Target, a thioredoxin domain-containing protein from Priestia: MTILKGTNENFFTLIKEGITLAYFSNPESEECQTTRTNLEALEKNIGKDIKVVEINGKEEKNVVKKFPVNILPTLILFKNGKIVKSKIGGQPKSQLTQFMSPFI

Starting design, a 91-residue helical minibinder: DAEEQYLFFFFLQSAAALQQRGEVDPEIRGVDLSNHEIAREFFREHRRELRRFVRRHGDKDAVLASREFRRYIRRALREYRGVLARERAAQ

Computed backbone of the complex, before any changes:
Amino acid sequence: MTILKGTNENFFTLIKEGITLAYFSNPESEECQTTRTNLEALEKNIGKDIKVVEINGKEEKNVVKKFPVNILPTLILFKNGKIVKSKIGGQPKSQLTQFMSPFI
Amino acid sequence: DAEEQYLFFFFLQSAAALQQRGEVDPEIRGVDLSNHEIAREFFREHRRELRRFVRRHGDKDAVLASREFRRYIRRALREYRGVLARERAAQ
């Protein structure tokens, strides 16, 4: 599984159809780096029909503003463009698994 | 609709911000807002008040800085804790 890069230009297309786990991050934050590592560790458990998208929350202002995302990191789970779950703050693997349930 | 989605998510993010900043009583610091089915139903009772706060200040940072809004969110979190307890008991 590859974590896709979400940008102002492509994010809304990426979430439009299917299941998307959007990860809003500050790439320079240790908490965000740890969460990314935990997401990568779960790649075997995430089916190919779930897209994982990372958004640089310090740079992609149009995306951040739309929701809004006040805190980094933030996880948002989309189904066909609609928000179904969110979780704010860094997450250990067990919490990430629970967050994506029942989609995994 | 787009406005309701914005207000709902703004509510969730504001509550989480106060919890992370330690600006809530210990009893509500751990209240979990991640179940949107329950949270969205609760939010429907609050959408008019949230709309008023957003329109009054016009900017998300200004709204969250408001002492009045922060007090409102703390009260809402306490109410939501009760909703979660009732939902858990019904399981």
């Amino acid at each position: 599984m590859t974590i896709l890069k979400g940008t102002n230009e492509n994010f809304f297309t990426l979430i439009k159809e299917g299941i998307t786990l959007a990860y809003f991050s500050n790439p320079e934050s240790e908490e965000c780096q740890t969460t990314r590592t935990n997401l990568e560790a779960l790649e075997k458990n995430i089916g190919k029909d779930i897209k994982v998208v990372e958004i640089n929350g310090k740079e992609e202002k149009n995306v951040v503003k739309k929701f809004p995302v006040n805190i980094l990191p933030t996880l948002i789970l989309f189904k066909n463009g609609k928000i179904v779950k969110s979780k704010i703050g860094g997450q250990p693997k067990s919490q990430l698994t629970q967050f994506m349930s029942p989609f995994i | 609709d787009a406005e309701e989605q914005y207000l709902f998510f703004f509510f969730l993010q504001s509550a989480a911000a106060l919890q992370q900043r330690g600006e809530v009583d210990p009893e509500i610091r751990g209240v979990d807002l991640s179940n949107h089915e329950i949270a969205r139903e609760f939010f429907r009772e609050h959408r008019r008040e949230l709309r008023r706060f957003v329109r009054r200040h016009g900017d998300k940072d200004a709204v969250l800085a408001s002492r009045e809004f922060r007090r409102y969110i703390r009260r809402a979190l306490r109410e939501y804790r009760g909703v979660l307890a009732r939902e858990r008991a019904a399981q």

The site on the target spans helical residues V64 to K66, a loop from F67 to I71, and strand residues T74, I76 and K82 to I88. The starting design has no reliable pose against it. All structures and outcomes here come from computational predictions of the interface, not from measurements.

## Variant 1: F9→T/D61→A

Introduced into the binder, F9→T/D61→A leaves predicted affinity about the same. Helix 1 loses an aromatic ring and helix 3 a negative charge, but neither design docks convincingly, so there are no contacts to compare. The starting design remains the baseline.

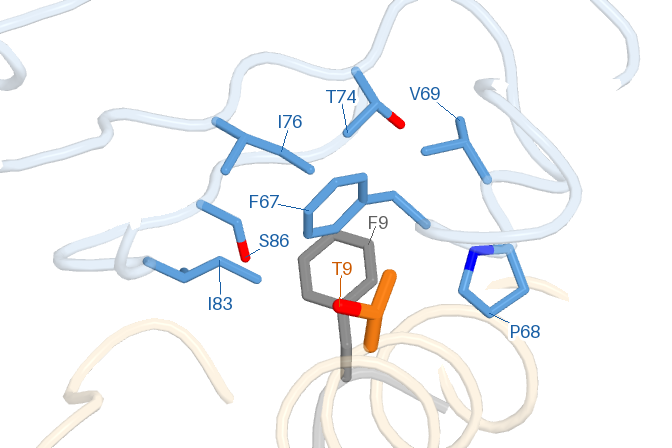
F9→T, with the old side chain in gray, the new one in orange, and target residues including P68, I83 and S86 in blue. Dashes in these pictures mark polar contacts in a single prediction; only those that persist from model to model count as bonds in the text.

## Variant 2: Q5→E/H57→F

Variant Q5→E/H57→F behaves as an improved binder in the prediction and becomes the baseline. A defined pose emerges, with E5 on helix 1 resting against target V84. F57, on helix 2, makes no consistent target contact. Either mutation could be responsible, the first directly or the second through the binder's fold.

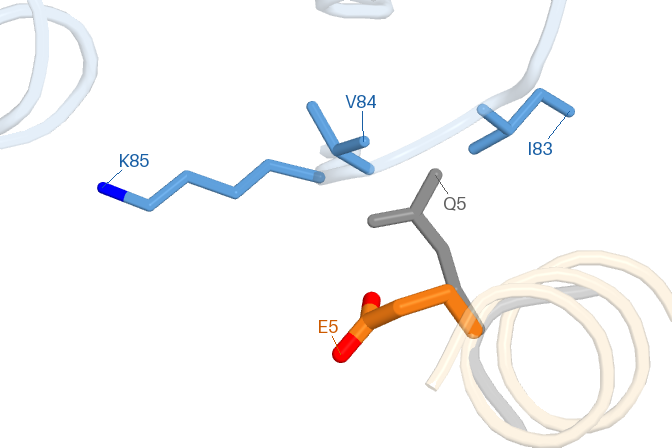
Q5→E beside target I83, V84 and K85, with the old binder laid onto the new pose.

## Variant 3: F10→I/Q13→I/L33→I

One would expect F10→I/Q13→I/L33→I to bind more weakly than the baseline. On the baseline's helix 1, F10 lies against target P68, and Q13 hydrogen-bonds to target T74 and the backbone of N70 and I71. Binder loop residue L33 only grazes target I88. The variant has no dependable pose and is dropped. Isoleucine cannot make side-chain hydrogen bonds, so position 13 is a plausible cause.

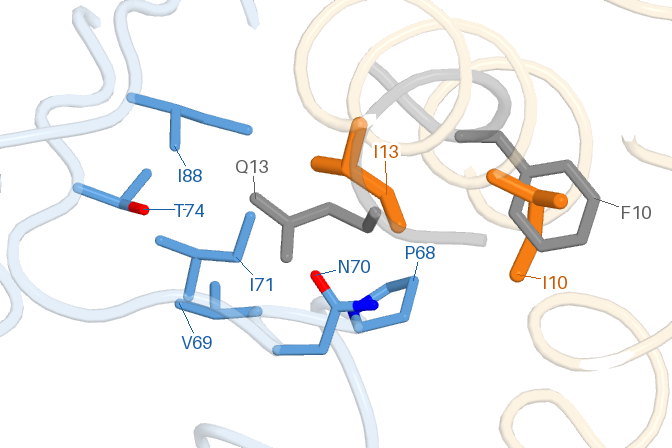
Q13→I and F10→I near target P68 to I71 and T74.

## Variant 4: Y6→W

Introduced alone, Y6→W greatly improves predicted affinity. Y6, on helix 1, hydrogen-bonds to the backbone of target F67; W6 bonds to that of K66 instead and packs against F67 and P68. The larger indole probably suits this loop because it covers nonpolar surface while still donating a hydrogen bond.

Nearby, binder F9 trades target F67 and I76 for K85, binder Q13 replaces F10 against target P68, and binder S14 gains a hydrogen bond to target N70. W6 is carried forward.

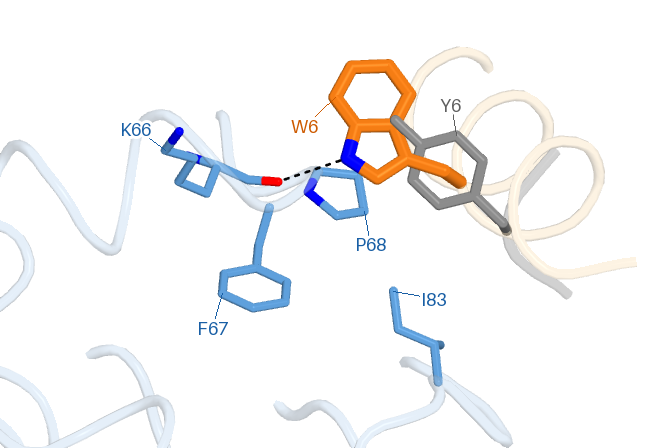
Y6→W with target K66, F67, P68 and I83.

## Variant 5: E5→D/F10→M

Variant E5→D/F10→M is modelled as a severely compromised binder and is discarded. In the baseline, E5 only brushes target I83 and V84, and F10 is similarly light on target P68 and N70, yet the variant loses its defined pose. Such slight contacts do not explain the drop, though aspartate's low helix propensity may contribute.

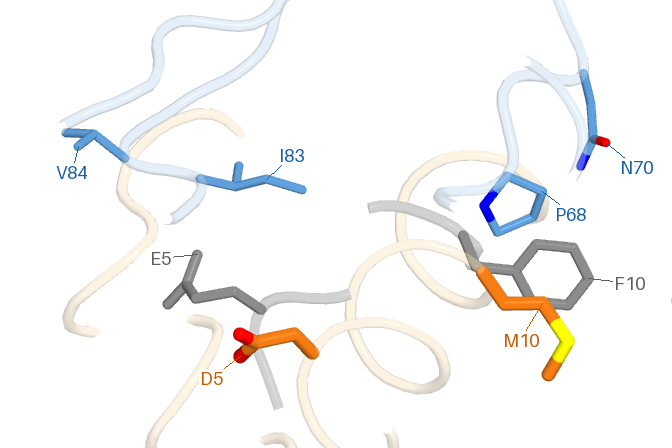
F10→M and E5→D with target P68, N70, I83 and V84.

## Variant 6: F9→D/A17→Q/L64→Q

F9→D/A17→Q/L64→Q is expected to bind far more weakly than the baseline, which stays. Before the change, binder F9 sits among target P68, I83, K85 and S86, A17 meets target I71, and L64 on helix 3 meets target N70. Afterward the binder cannot be placed reliably. Burying a carboxylate at position 9 could be costly, but its effect is not isolated.

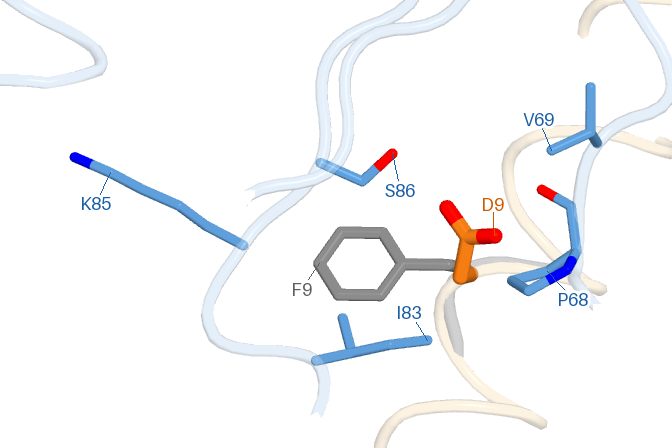
F9→D laid onto the baseline pose, among target P68, V69, I83, K85 and S86.

## Variant 7: F9→T/Q13→T/Y72→F

Together, F9→T/Q13→T/Y72→F improves computed affinity, and all three mutations join the baseline. T9 gives up the ring's contacts with target I83 and K85, keeps P68 and S86, and adds a hydrogen bond to S86. Q13's bonds to target T74 and the I71 backbone go, while T13 bonds to the backbone of target P68 and N70 and to the N70 side chain. Threonine seems to suit both spots by combining compact packing with a hydroxyl, though the credit cannot be divided.

Position 72, on helix 4, stays off the interface. Binder A2 settles against target K82 and binder E5 against target I83 and V84, while W6 loses its hold on target K66 and F67, and A17 leaves target I71.

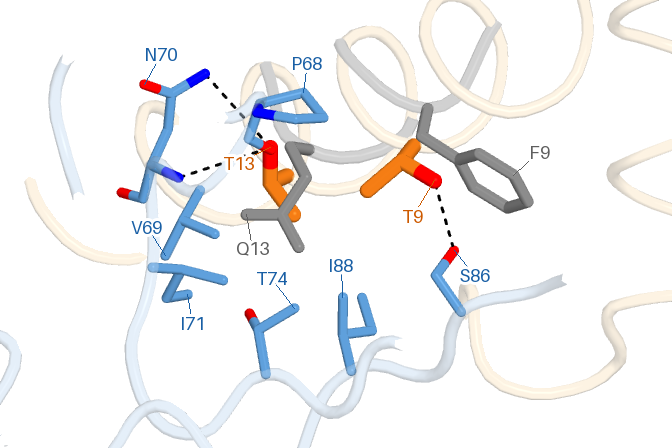
Q13→T and F9→T with target P68 to I71, T74, S86 and I88.

## Variant 8: T13→A/A17→W/K60→E

Variant T13→A/A17→W/K60→E behaves as a much poorer binder in the model and is not kept. In the baseline, K60 on helix 3 lies along target K65 and F67 and hydrogen-bonds to N70 and the V69 backbone. Glutamate cannot donate those bonds, alanine lacks T13's hydroxyl, and tryptophan adds bulk where A17 meets target N70. Any of these could explain why no clear pose remains.

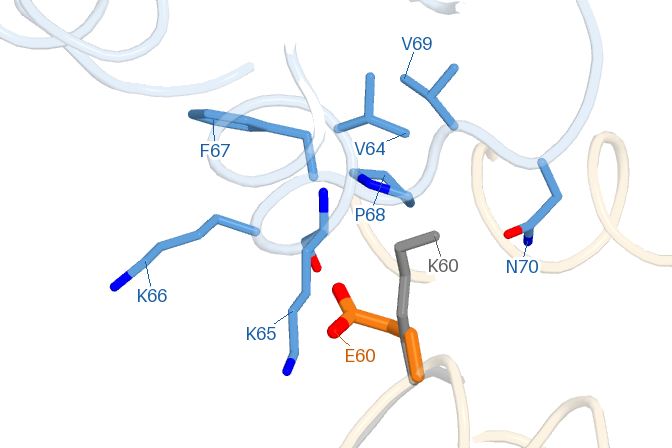
K60→E laid onto the baseline pose, beside target V64 to N70.

## Variant 9: T13→R/A16→G/D59→E

One would expect T13→R/A16→G/D59→E to bind much more weakly, so the baseline stands. The variant's placement is uncertain. Arginine may be too long for T13's niche against target P68 to I71, and glycine removes the methyl that A16 sets on target I71, perhaps also loosening helix 1. Binder loop residue D59 only skims target K65, making it a less obvious cause.

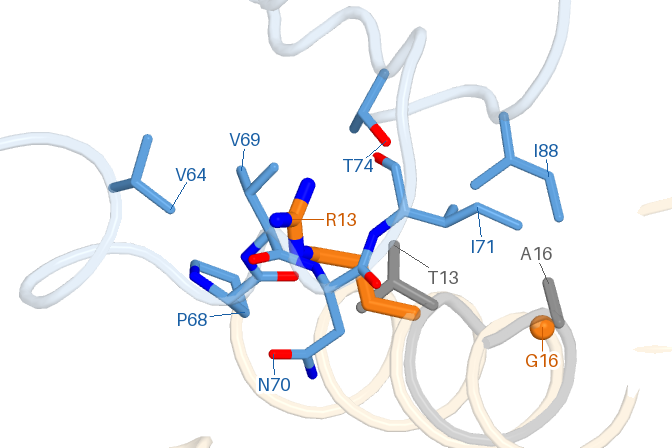
T13→R and A16→G laid onto the baseline pose, near target P68 to I71 and T74.

## Variant 10: W6→Y/K60→Y/L64→T

Introduced into the binder, W6→Y/K60→Y/L64→T sharply lowers predicted affinity and is dropped. The baseline has W6 against target P68 and I83, K60 bonded to the target loop, and L64 against target N70; the variant has no trustworthy pose. Undoing variant 4's mutation probably hurts, and a rigid phenol at position 60 may be a poor substitute for lysine's flexible chain and amine.

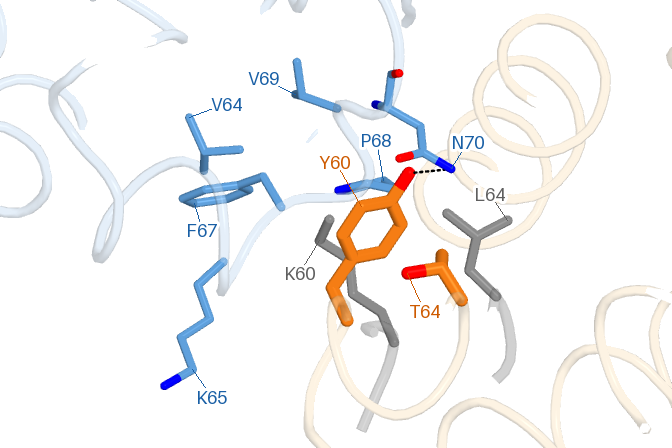
K60→Y and L64→T with target V64, K65 and F67 to N70.

## Variant 11: H36→N/K60→R/L64→F

Variant H36→N/K60→R/L64→F is predicted to be a compromised binder and is set aside. It still docks. On helix 2, N36 keeps histidine's bond to the target S86 backbone but not its packing against K87. R60 bonds to the backbone of target V64, F67 and V69, but loses lysine's packing and its bond to N70. F64 touches target N70 more lightly than L64 does, and T13 loses its bond to that side chain. A looser grip on N70 may outweigh a new backbone bond between binder S34 and target K87.

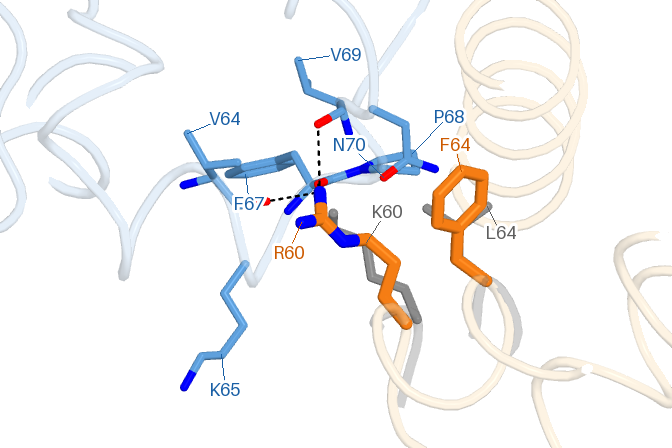
K60→R and L64→F with target V64, K65 and F67 to N70.

## Variant 12: N35→A/H46→P/F53→L

One would expect N35→A/H46→P/F53→L to bind more tightly, and it becomes the baseline. Position 35 is in a loop and the others are in helix 2; none holds a target contact before or after, so the effect is presumably indirect. Binder T13 gains packing against target V69, H36 shifts its hydrogen bond from the backbone of target S86 to that of I88, and K60 exchanges packing against target F67 for a bond to the V64 backbone. Binder S14 loses its bond to target N70.

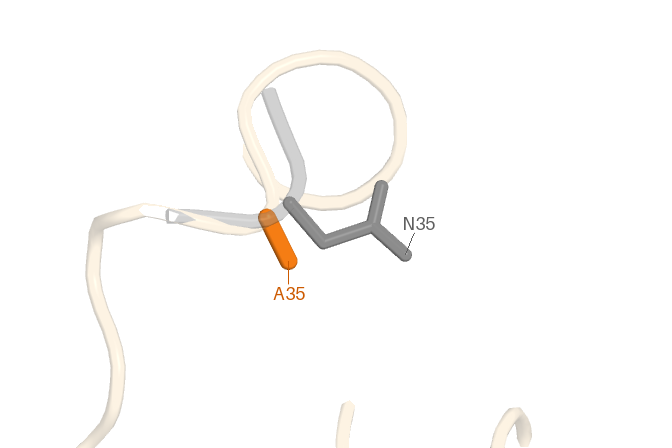
N35→A, with no target residue close enough to draw.

## Variant 13: E5→V/D61→N

With E5→V/D61→N, predicted affinity is essentially conserved. V5 keeps glutamate's contacts with target I83 and V84 and adds K85, while N61 forfeits D61's salt bridge to target K65. The gain and loss may cancel, or both may be minor. The baseline keeps E5 and D61.

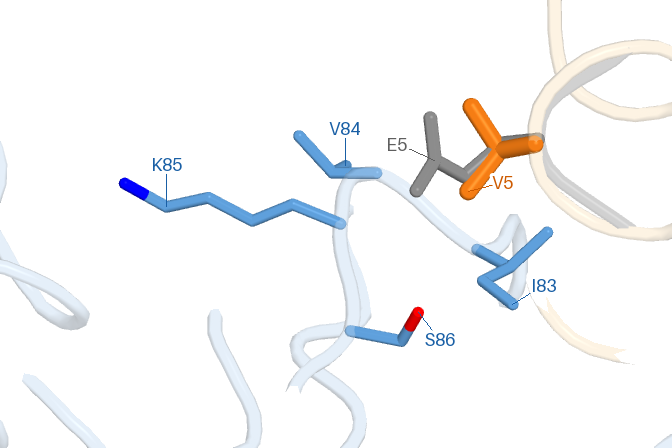
E5→V beside target I83 to S86.

## Variant 14: F10→D/S14→V

Variant F10→D/S14→V is computed to be a far weaker binder and is discarded. In the baseline, F10 covers target P68 and N70, while S14 hardly reaches N70. No convincing pose survives the change. Replacing a ring against proline with a short, charged group is a likely cause, although valine may also disturb helix 1.

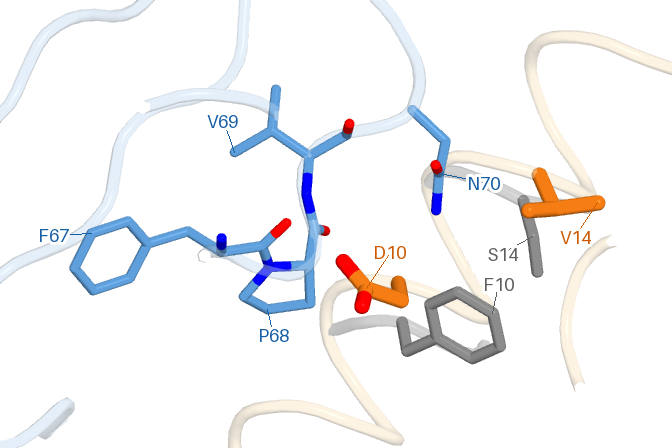
F10→D and S14→V laid onto the baseline pose, beside target F67 to N70.

## Variant 15: Q20→E/K60→E

Q20→E/K60→E is expected to bind far more weakly, and the baseline is unchanged. There, Q20 on helix 1 leans on target I71, and K60 donates hydrogen bonds to target N70 and the backbone of V64, F67 and V69. The variant does not dock reliably. As in variant 8, a carboxylate facing carbonyl oxygens is probably unfavorable, but neither variant tests K60→E alone.

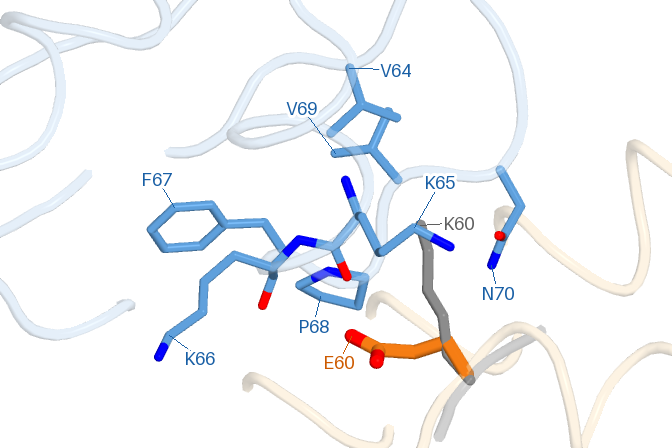
K60→E superposed on the baseline pose, with target V64 to N70.

## Variant 16: L50→I

Introduced alone, L50→I compromises predicted affinity, so leucine stays. Neither side chain at this helix 2 position engages the target. Even so, binder K60 loses its bonds to the backbone of target V64 and F67, and T13 leaves target V69. K60 regains packing against target F67, and S14 its bond to target N70. The β-branched side chain may alter internal packing enough to shift the binding helices.

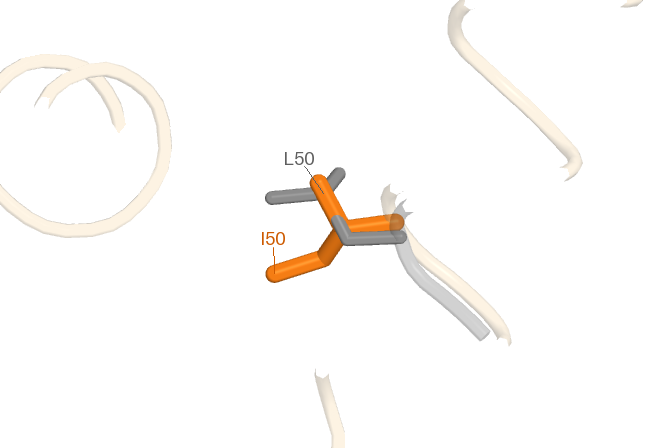
L50→I, with no target residue near enough to show.

## Variant 17: T9→A/A17→V/A76→L

Variant T9→A/A17→V/A76→L behaves as a greatly compromised binder in the prediction and is dropped. A9 still touches target P68 but loses threonine's packing and hydrogen bond with S86. V17 meets target N70 as alanine does, and binder position 76 on helix 4 stays off the interface.

The shifts at K60, T13 and S14 seen in variant 16 recur, and W6 regains its bond to the target K66 backbone. Losing the link to target S86 plausibly compounds the looser hold of K60.

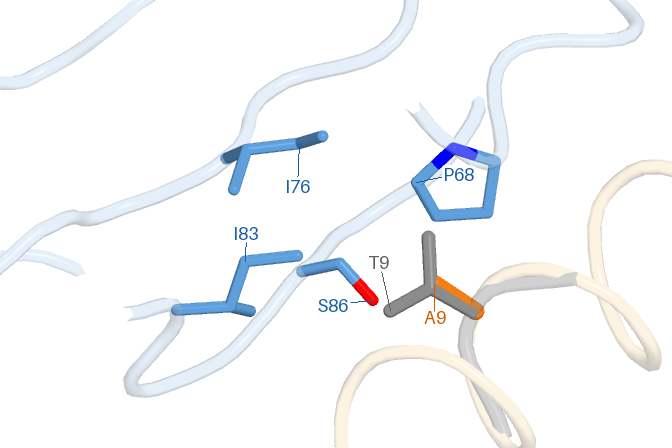
T9→A with target P68, I76, I83 and S86.

## Variant 18: T9→R/A17→W/H36→L

One would expect T9→R/A17→W/H36→L to bind much more weakly than the baseline. No reliable pose is found, and the variant is not kept. Arginine may not fit where T9 sits between target P68 and S86, and tryptophan may crowd target N70, as suspected in variant 8. Leucine also lacks the polar ring of H36, which lies against target K87 and bonds to the I88 backbone.

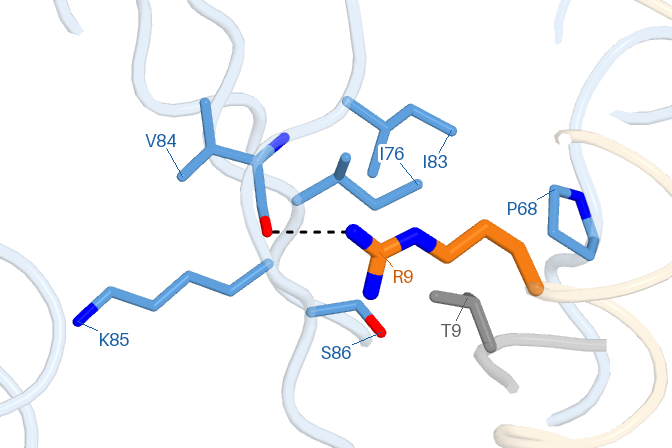
T9→R with target P68, I76 and I83 to S86.

## Final design and interface

The best design is variant 12, predicted to bind far better than the start. It carries Q5→E/Y6→W/F9→T/Q13→T/N35→A/H46→P/F53→L/H57→F/Y72→F.

Final sequence: DAEEEWLFTFFLTSAAALQQRGEVDPEIRGVDLSAHEIAREFFREPRRELRRLVRRFGDKDAVLASREFRRFIRRALREYRGVLARERAAQ

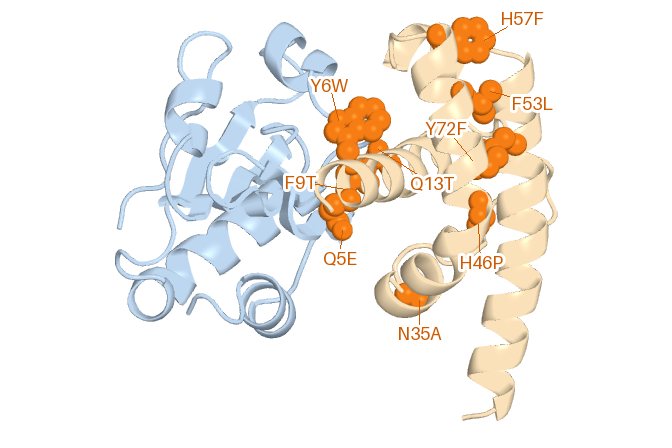
The final complex, with the target in pale blue, the binder in pale orange, and side chains that differ from the start as orange spheres.

The predictions favor a binder whose helix 1 spans the target's F67 to I71 loop and K82 to I88 strand. The clearest preference is tryptophan at position 6, against target P68, the only gain traced to a single mutation. Evidence from combined mutations supports an aromatic ring at position 10 and compact hydrogen-bonding residues at 9 and 13, where threonines engage target S86 and the loop around N70. Alanines at 16 and 17 fit closely against target I71 and N70.

On either side, the models favor lysine at position 60, donating hydrogen bonds to target N70 and the nearby backbone, and histidine at 36, against target K87 and I88. Positions 5 and 61 look more tolerant, at least when changed together.

The predictions argue against acidic residues at binder positions 9, 10 and 60, arginine or alanine at 9 and 13, and tryptophan at 17, although each appears only alongside other mutations. Residues away from the target also need care: even L50→I weakens modelled binding, probably by changing how the binder presents its contact residues.